Client: The target is a lipid/polyisoprenoid-binding YceI-like domain-containing protein from Polyangiaceae.

Target sequence: MSELHLDPNASRLTIHTRAVGMLARLAHDLEITASELRGRARLDGESWTAELEVPVAKLSVAGVLRGDRVDPDALSAGDRGDIERRLRGEVLAGTEIVAVRASGAARDRAEVRVQVASGSASLVARLSSRDRGDGAIGVTGTCQLSMAALGVREVKGPLGAFKVRDELDVLFDLTLRPAS

Starting nanobody: EVQLVESGGGVVQPGGSLRLSCAASGFTINRYAMYWYRQAAGIERELIAAITGRGKTDYVDSVKGRFTISRDNSENTMYLQMNSLRAEDTGLYYCARDEVASRVGIGSVNDSVSWGQGTLVTVSS

The two are predicted to dock like this:
């Protein structure tokens, strides 16, 4: 049985939001990044469990999505601040930490439960893992997370002129290091 | 107190023009996304045009090229210039403000906007 800890300085977690609807051009597709992640994993043969904490105060807008790219200059610091305040104060109101629990019987698949103040959602993620030297393990993957499944209210323009797509894309590239 | 007062509606022949005004008080118009909606008989209220706090505009296809949204920040007033009017443009026109201050068009988890009382546009031959 091995215990590993997430290295927040060598890990990334990003969230992509998409605008949909009749006048979606007035809204932005966004990349949101999470910093100061905390996590640990325990390995027991092929089976494993993991916990990840995502501080809501450390979610920030990296920029506007344009195809494959993030345009960090499309929004001013004031614009980013306005979006972040809405994210923390309205969308995730009452949540200080997004709690993630994951487990698997193999290293290429995770059963994931995400918990916020308004509720919880379960999903399955496919993972790729690889050695990163010195006993560290890199884990990459993507998944989709439903805001409705979490009990998060729909984010929309007036009378539904545009909406944030319910399923968010979550992208992660995590480094886990032995507990020494 | 937030108030929005529409004016400029009236009766016009097809092909004619009208300019609608939305006078705002209680807030600074360029700090919010602002919208024009219309409601024809038997139809739900529909969005037709929007302007963000930064001045970016967009229009639904049925009015694009014919209608122009604009604003005058010194008069705290939004406008809708309507050209080449058609019978199907007949309806009650409302301006609306997003409840959340934003210089960029972003959504809200709340389904509230501030509405004006509407101004009637009738296009008839």
């Amino acid at each position: 049985m091995s215990e590993l800890h997430l290295d927040p300085n060598a890990s990334r977690l990003t969230i992509h939001t998409r605008a949909v609807g009749m006048l979606a051009r007035l809204a932005h597709d966004l990349e949101i990044t999470a910093s100061e992640l905390r996590g640990r994993a325990r390995l027991d043969g092929e089976s494993w469990t993991a916990e990840l904490e995502v501080p809501v105060a450390k979610l920030s807008v990296a920029g506007v999505l344009r195809g494959d790219r993030v345009d960090p200059d499309a929004l001013s610091a004031g614009d980013r601040g306005d979006i972040e305040r809405r994210l923390r104060g309205e969308v995730l109101a009452g949540t200080e930490i997004v709690a993630v629990r994951a487990s698997g019987a193999a290293r290429d698949r995770a059963e994931v439960r995400v918990q916020v103040a308004s509720g919880s959602a379960s999903l399955v993620a496919r993972l790729s893992s690889r050695d990163r030297g010195d006993g560290a393990i890199g884990v990459t993957g993507t998944c989709q997370l439903s805001m409705a499944a979490l009990g998060v209210r729909e984010v929309k323009g007036p009378l539904g002129a545009f909406k944030v797509r319910d399923e968010l894309d979550v992208l992660f590239d995590l480094t886990l290091r032995p507990a020494s | 107190e937030v108030q929005l007062v529409e004016s400029g509606g009236g009766v016009v022949q097809p092909g004619g023009s009208l300019r609608l005004s939305c006078a705002a008080s209680g807030f600074t118009i360029n700090r919010y996304a602002m919208y024009w909606y219309r409601q024809a008989a038997g139809i739900e209220r529909e969005l037709i045009a929007a302007i963000t706090g930064r001045g970016k505009t967009d229009y639904v296809d049925s009015v694009k090229g014919r209608f122009t949204i604009s604003r005058d920040n010194s008069e705290n007033t939004m406008y809708l210039q309507m050209n080449s009017l058609r019978a199907e443009d007949t309806g009650l026109y409302y301006c609306a403000r997003d409840e959340v201050a934003s210089r960029v068009g972003i959504g809200s988890v709340n389904d509230s906007v501030s509405w004006g009382q509407g101004t009637l546009v009738t296009v008839s031959s």

Consultant: Every structure and every effect on binding described here comes from computation rather than measurement.

Client: Numbering each chain sequentially, the first variant combines Y35W, K56V and G105K. Binder Tyr35 rests on target Pro158, binder Lys56 hydrogen-bonds to the backbone of target Arg25, and binder Gly105 grazes the target around Leu26. How does it do?

Consultant: It scores below the starting design, which remains the incumbent. No reliable bound arrangement emerges. Added bulk or a lost hydrogen bond could be responsible, but the mutations cannot be judged separately.

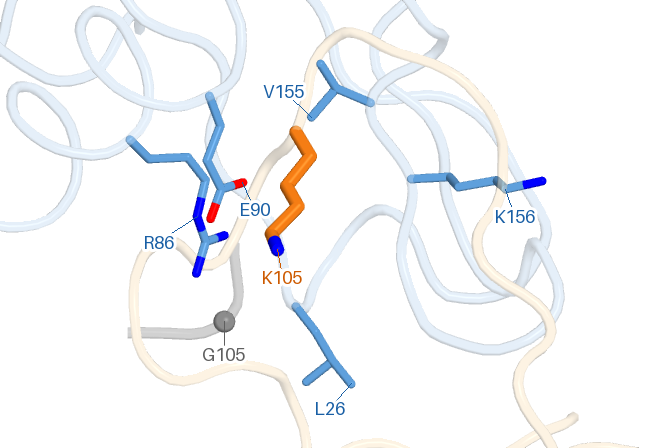
G105K is overlaid on the earlier pose near target Leu26, Arg86 and Glu90, with the old side chain gray, the new one orange and target residues blue. Each close-up shows one of several predicted models, with close polar atoms joined by dashes; the text counts only contacts that most of the models share.

Client: What about I106D? In the binder's CDR3, Ile106 lies against target Ile83 and Arg86, and its backbone hydrogen-bonds to that arginine.

Consultant: Predicted binding is weaker, and the pose is uncertain. Aspartate might seem a natural partner for arginine, but this spot probably needs a nonpolar side chain against the target's isoleucine and the arginine's carbon stem.

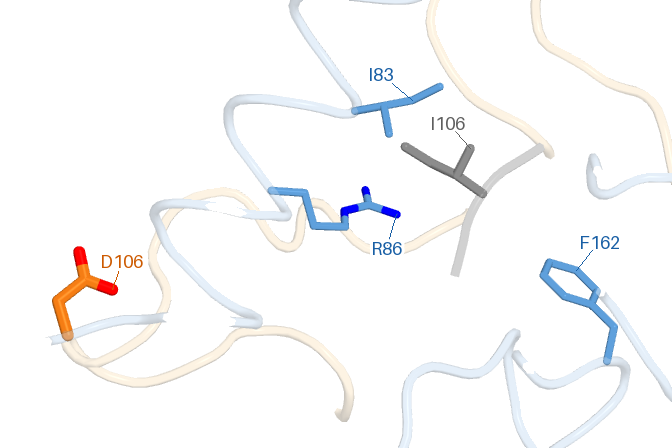
I106D is overlaid on the earlier pose beside target Ile83, Arg86 and Phe162.

Client: Binder Arg54, in CDR2, forms a salt bridge with target Asp79. What does R54K do?

Consultant: It is predicted to be harmless but no help, so the incumbent stays. Lysine gives up the bridge and only brushes target Ala74, suggesting that this charge pair contributes little.

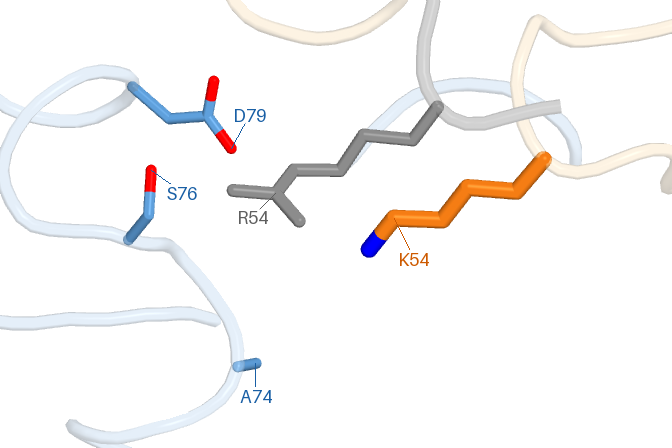
R54K is shown with target Ala74, Ser76 and Asp79.

Client: And D58E? Binder Asp58 sits against target Leu23, Arg25 and Leu26, with a salt bridge to the arginine.

Consultant: That comes out behind in the prediction, with no dependable placement on the target. Glutamate keeps the charge but adds a methylene, so side-chain length likely matters here.

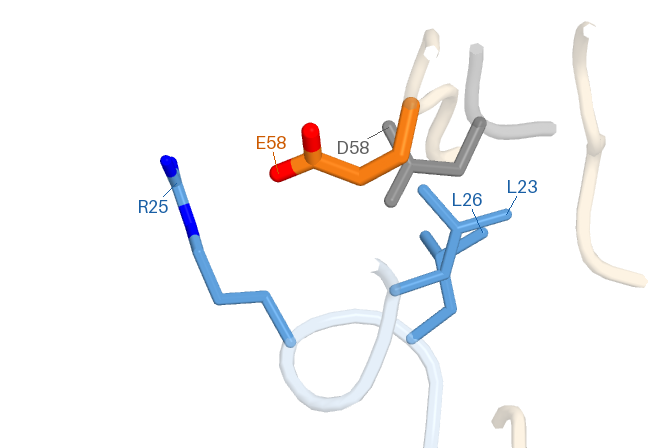
D58E is shown with target Leu23, Arg25 and Leu26.

Client: V113N changes a CDR3 valine that touches target Pro158. What happens?

Consultant: It is predicted to impair binding. The new contacts are unresolved, but a polar amide is plausibly a poorer partner than valine for proline's nonpolar ring.

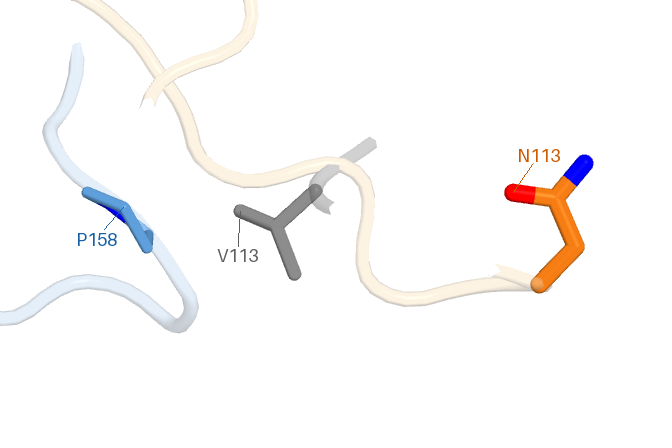
V113N is overlaid on the earlier pose next to target Pro158.

Client: Take D58I, A101R and G107Y together. Binder Asp58 pairs with target Arg25, binder Ala101 skims target Asp82, and binder Gly107 makes a backbone hydrogen bond to target Arg86.

Consultant: The variant scores below the incumbent and has no trustworthy pose. Removing the salt bridge or fitting a ring where glycine sat could each cost something, though neither is isolated.

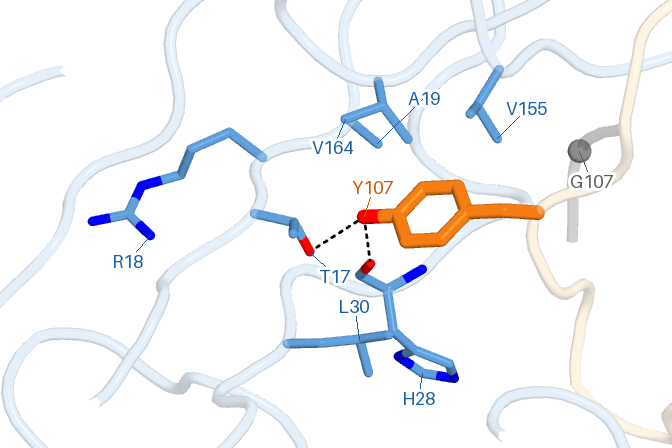
G107Y is shown with target residues including His28, Leu30, Val155 and Val164.

Client: Binder Ser102 makes only glancing contact with target Asp82. How does S102H fare?

Consultant: Predicted binding is about the same, and the mutation is not kept. Histidine just reaches target Arg86, while nearby packing shifts a little. This position seems peripheral.

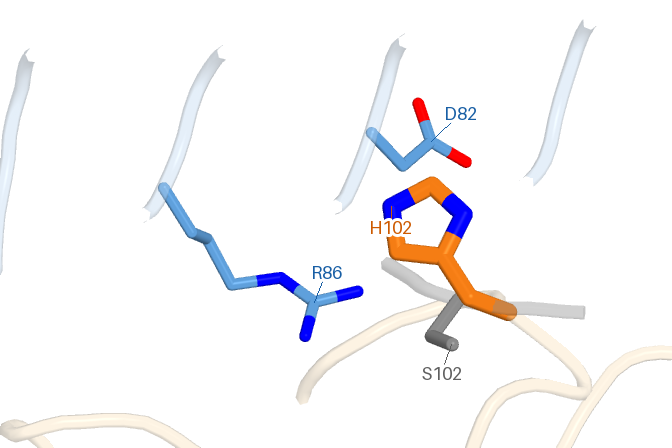
S102H is shown with target Asp82 and Arg86.

Client: What of R54S, V100G and I106L? Binder Arg54 bridges to target Asp79, binder Val100 leans on target Arg86, and binder Ile106 meets target Ile83 and Arg86.

Consultant: The combination comes out level in the prediction, leaving the incumbent in place. Serine has no stable contact and glycine hardly any, while leucine keeps both packing partners without the backbone hydrogen bond. That fits a dispensable salt bridge and a need for nonpolar bulk at binder position 106, although opposing effects could be cancelling.

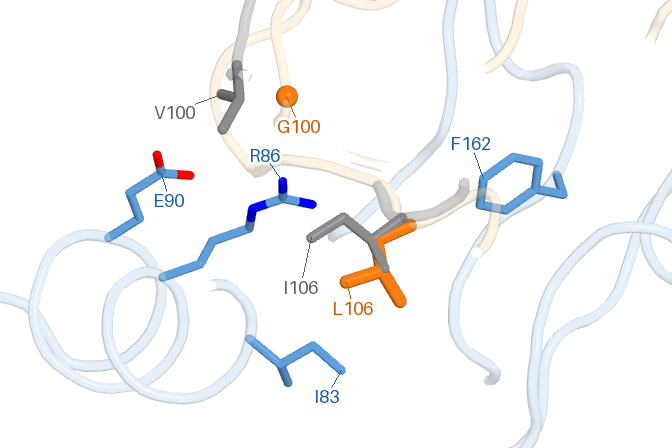
I106L and V100G are shown with target Ile83, Arg86, Glu90 and Phe162.

Client: In CDR3, binder Asp111 lies against target Lys156. What does D111P do?

Consultant: It scores far above the starting design and becomes the incumbent. Proline keeps that contact and extends along target Gly157 and Pro158. Binder Ala50 also gains contact with target Leu26, and binder Asp98 with target Pro158, though some contacts go, including the hydrogen bond from binder Gly107. The ring probably both fits this target loop and stiffens CDR3. The aspartate had no salt bridge with the lysine, so its charge may have offered little.

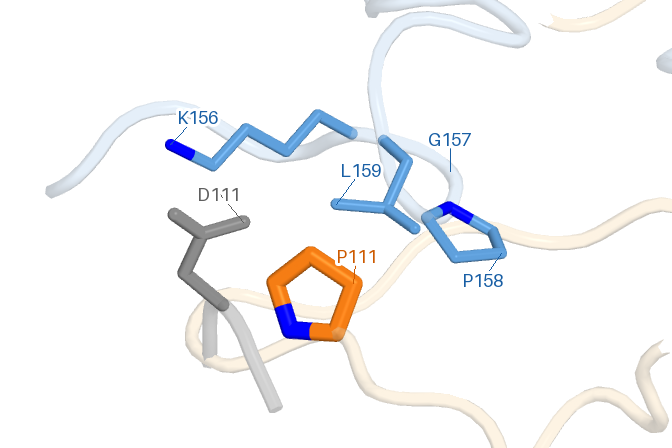
D111P is shown with target Lys156, Gly157, Pro158 and Leu159.

Client: With binder Pro111 carried forward, how about A50L, T52R and S102T? Binder Ala50 and Thr52 both touch target Leu26, and binder Ser102 grazes target Asp82.

Consultant: Predicted binding is much weaker, with no clear bound arrangement. I suspect the larger CDR2 side chains crowd target Leu26, but no single mutation can be blamed.

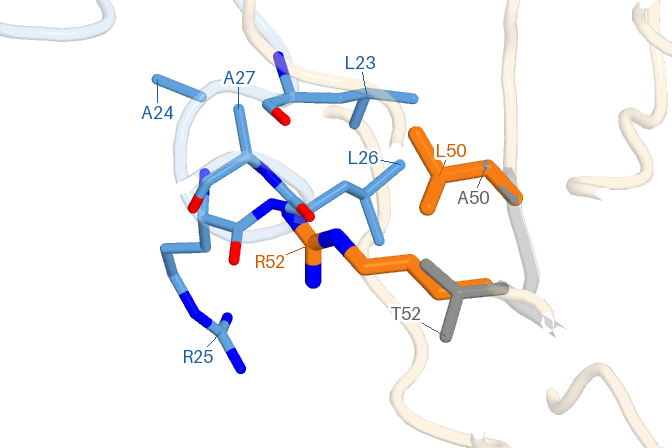
A50L and T52R are overlaid on the earlier pose beside target Leu23 through Ala27.

Client: Consider R54K, I106N and G107W. Binder Arg54 now bonds with target Ser76 and Asp79, binder Ile106 rests on target Ile83 and Arg86, and binder Gly107 lightly touches the target around Val155.

Consultant: This comes out behind in the prediction. Tryptophan reaches target Ile83, Val91 and Val155, but asparagine makes only faint contacts and lysine holds none. The backbone hydrogen bond between binder Gly105 and target Leu26 also goes. Losing nonpolar packing at binder position 106 may outweigh whatever the tryptophan adds, which would agree with I106D.

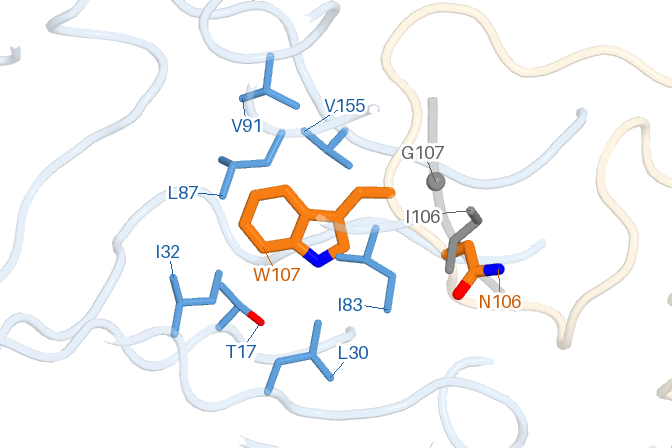
G107W and I106N are shown with target residues including Ile83, Val91 and Val155.

Client: And G107P alone? That binder glycine sits loosely by target Arg86, Val155, Lys156, Gly157 and Phe162.

Consultant: It is predicted to be harmful. Proline presses against target Val155, Lys156 and Phe162, and its backbone hydrogen-bonds to target Arg86. However, binder Ala50 and Gly105 lose their hold on target Leu26, and binder Asp98 leaves target Pro158. With these neighbours, the rigid ring may buy local contact at the expense of fit elsewhere.

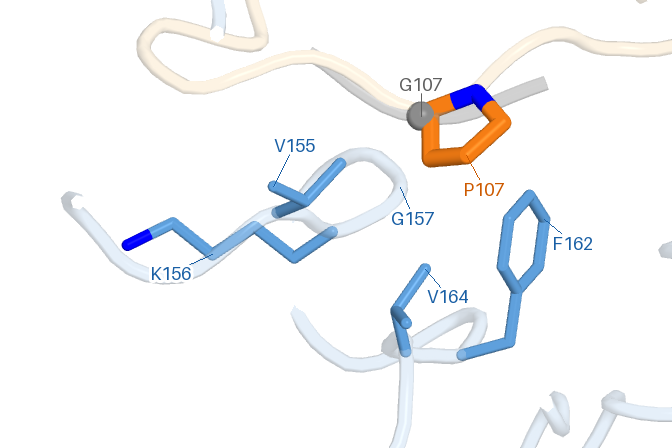
G107P is shown with target Val155, Lys156, Gly157, Phe162 and Val164.

Client: Binder Ala101 only just reaches target Asp82. What comes of A101L?

Consultant: It scores below the incumbent. Leucine merely brushes target Asp82 and Arg86. Although binder Thr57 gains a backbone hydrogen bond to target Arg25, contacts with target Leu26 and Ser76 are lost. The extra bulk seems to shift the binder without finding a surface of its own.

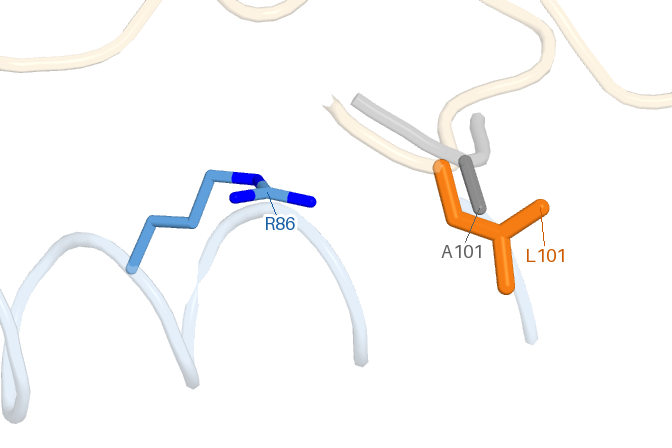
A101L is shown with target Arg86.

Client: How about V104P, where the binder's valine lies against target Asp79?

Consultant: That is predicted to impair binding severely. Proline touches target His28 instead, and the neighbouring binder Gly105 loses its backbone bond to target Leu26. Binder Ala50 and Arg54 lose contacts too. Proline restricts backbone geometry and probably bends this part of CDR3 out of a useful shape.

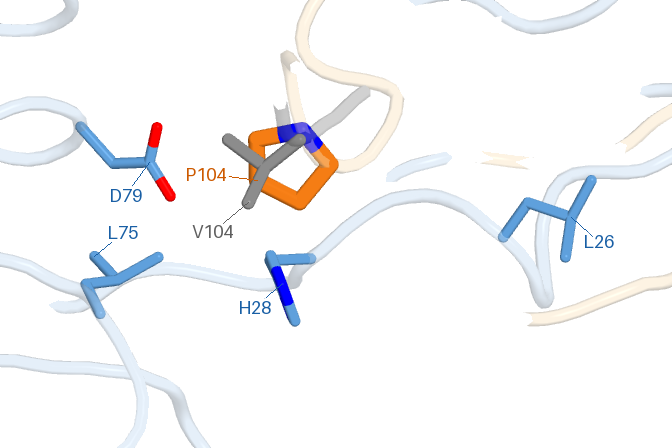
V104P is shown with target Leu26, His28, Leu75 and Asp79.

Client: What about D58I, V104T and V113T? Binder Asp58 pairs with target Arg25, and the two valines meet target Asp79 and Pro158, respectively.

Consultant: The variant comes out far behind in the prediction, and its pose is unresolved. It removes a salt bridge and puts hydroxyls at two packing positions. The earlier D58E and V113N results suggest that those sites are sensitive, but each mutation's share is unknown.

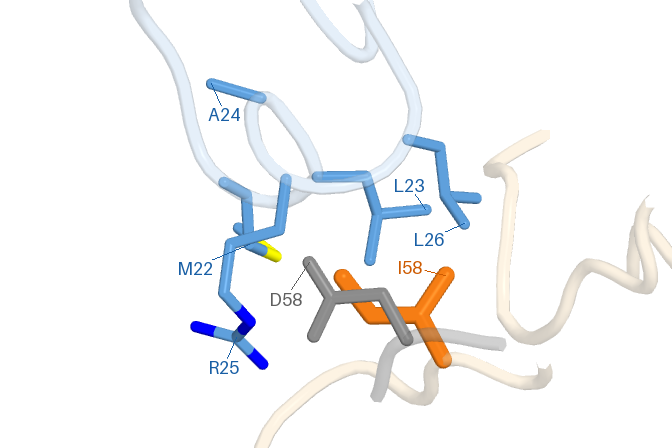
D58I is shown with target Met22 through Leu26.

Client: Take T52I, G107Q and N110W. Binder Thr52 touches target Leu26, binder Gly107 skims the target around Lys156, and binder Asn110 hydrogen-bonds to target Arg153.

Consultant: It scores far below the incumbent, without a reliable placement. Every replacement is larger, so crowding is plausible, as is loss of the asparagine's hydrogen bond. There are no dependable contacts to settle it.

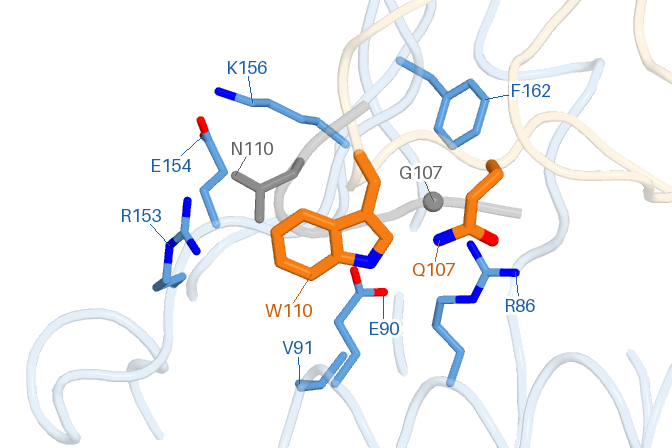
N110W and G107Q are overlaid on the earlier pose near target Arg86, Glu90, Arg153 and Lys156.

Client: Binder Ala33, in CDR1, has no consistent contact with the target. What does A33M do?

Consultant: Predicted binding is stronger, and this becomes the incumbent. Methionine reaches target Leu26, and binder Val104 regains target His28. Binder Ala50 gives up its contact with that leucine, and binder Lys56 its hydrogen bond. A long, flexible, nonpolar side chain likely spans a gap that alanine cannot.

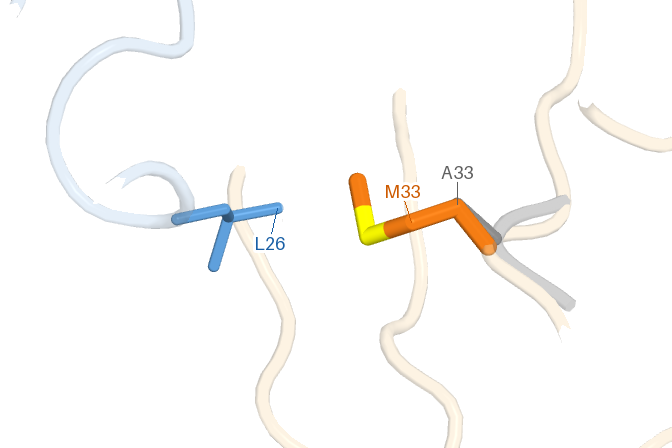
A33M is shown with target Leu26.

Client: With binder Met33 and Pro111 in place, how do V104I, G105A and G107P fare? Binder Val104 contacts target His28, Leu75 and Asp79, binder Gly105 shares a backbone hydrogen bond with target Leu26, and binder Gly107 still makes only light contacts.

Consultant: Together they are predicted to improve binding, and all are kept. Isoleucine adds target Ile83 to the valine's partners. Alanine trades the hydrogen bond for packing against target Leu26, Ala27 and Phe162. Proline settles against target Val155, Lys156, Phe162 and Val164, with a backbone bond to target Arg86. A few contacts go, including the bond from binder Ser108 to target Glu90.

Since G107P alone scores below its parent, context seems to matter. The new neighbours or binder Met33 may accommodate the ring, or the other mutations may simply outweigh its cost.

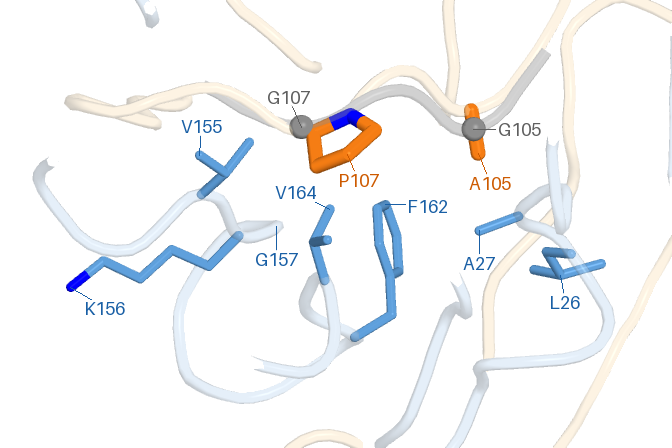
G107P and G105A are shown with target residues including Leu26, Ala27, Val155 and Phe162.

Client: Which design is best overall?

Consultant: The one carrying A33M, V104I, G105A, G107P and D111P. Its predicted binding is far stronger than that of the start, and its interface is modelled with confidence.

Its sequence: EVQLVESGGGVVQPGGSLRLSCAASGFTINRYMMYWYRQAAGIERELIAAITGRGKTDYVDSVKGRFTISRDNSENTMYLQMNSLRAEDTGLYYCARDEVASRIAIPSVNPSVSWGQGTLVTVSS

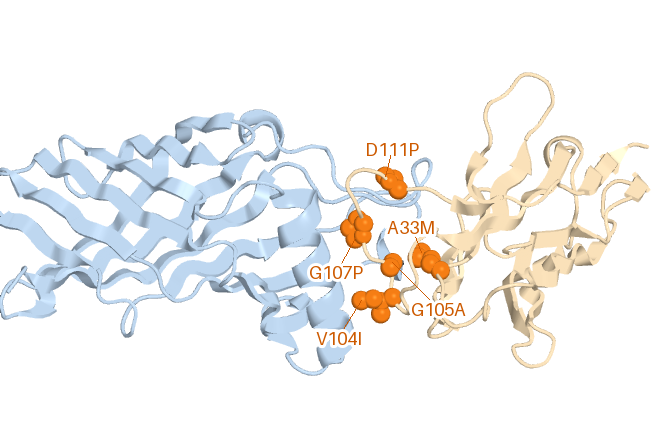
The whole final complex is shown with the target pale blue, the binder pale orange and the side chains that differ from the start as orange spheres.

Client: So what does this target want from a binder?

Consultant: The predictions favor a CDR3 that lays compact nonpolar side chains across the target's helices and loops. Binder Ile104 and Ile106 cover the helix around target Ile83, and leucine appears tolerable at binder position 106. Binder Pro111, the clearest single gain, follows target Lys156 to Pro158, with binder Tyr35 and Val113 also meeting that proline. Hydrogen bonds from binder residues 106 to 110 tie the loop to target Arg86, Glu90, Arg153 and Lys156.

The other focus is target Leu26, where the predictions favor the reach of binder Met33 while binder positions 50 and 52 stay small. Beside it, the short acidic side chain of binder Asp58 suits target Arg25, whereas the salt bridge from binder Arg54 looks optional.

They argue against polar replacements at binder positions 106 and 113, a longer acid at 58, leucine at 101 and proline at 104. Large residues at binder position 107 appear only in losing combinations, and proline there is favored only in the company of binder Met33, Ile104 and Ala105.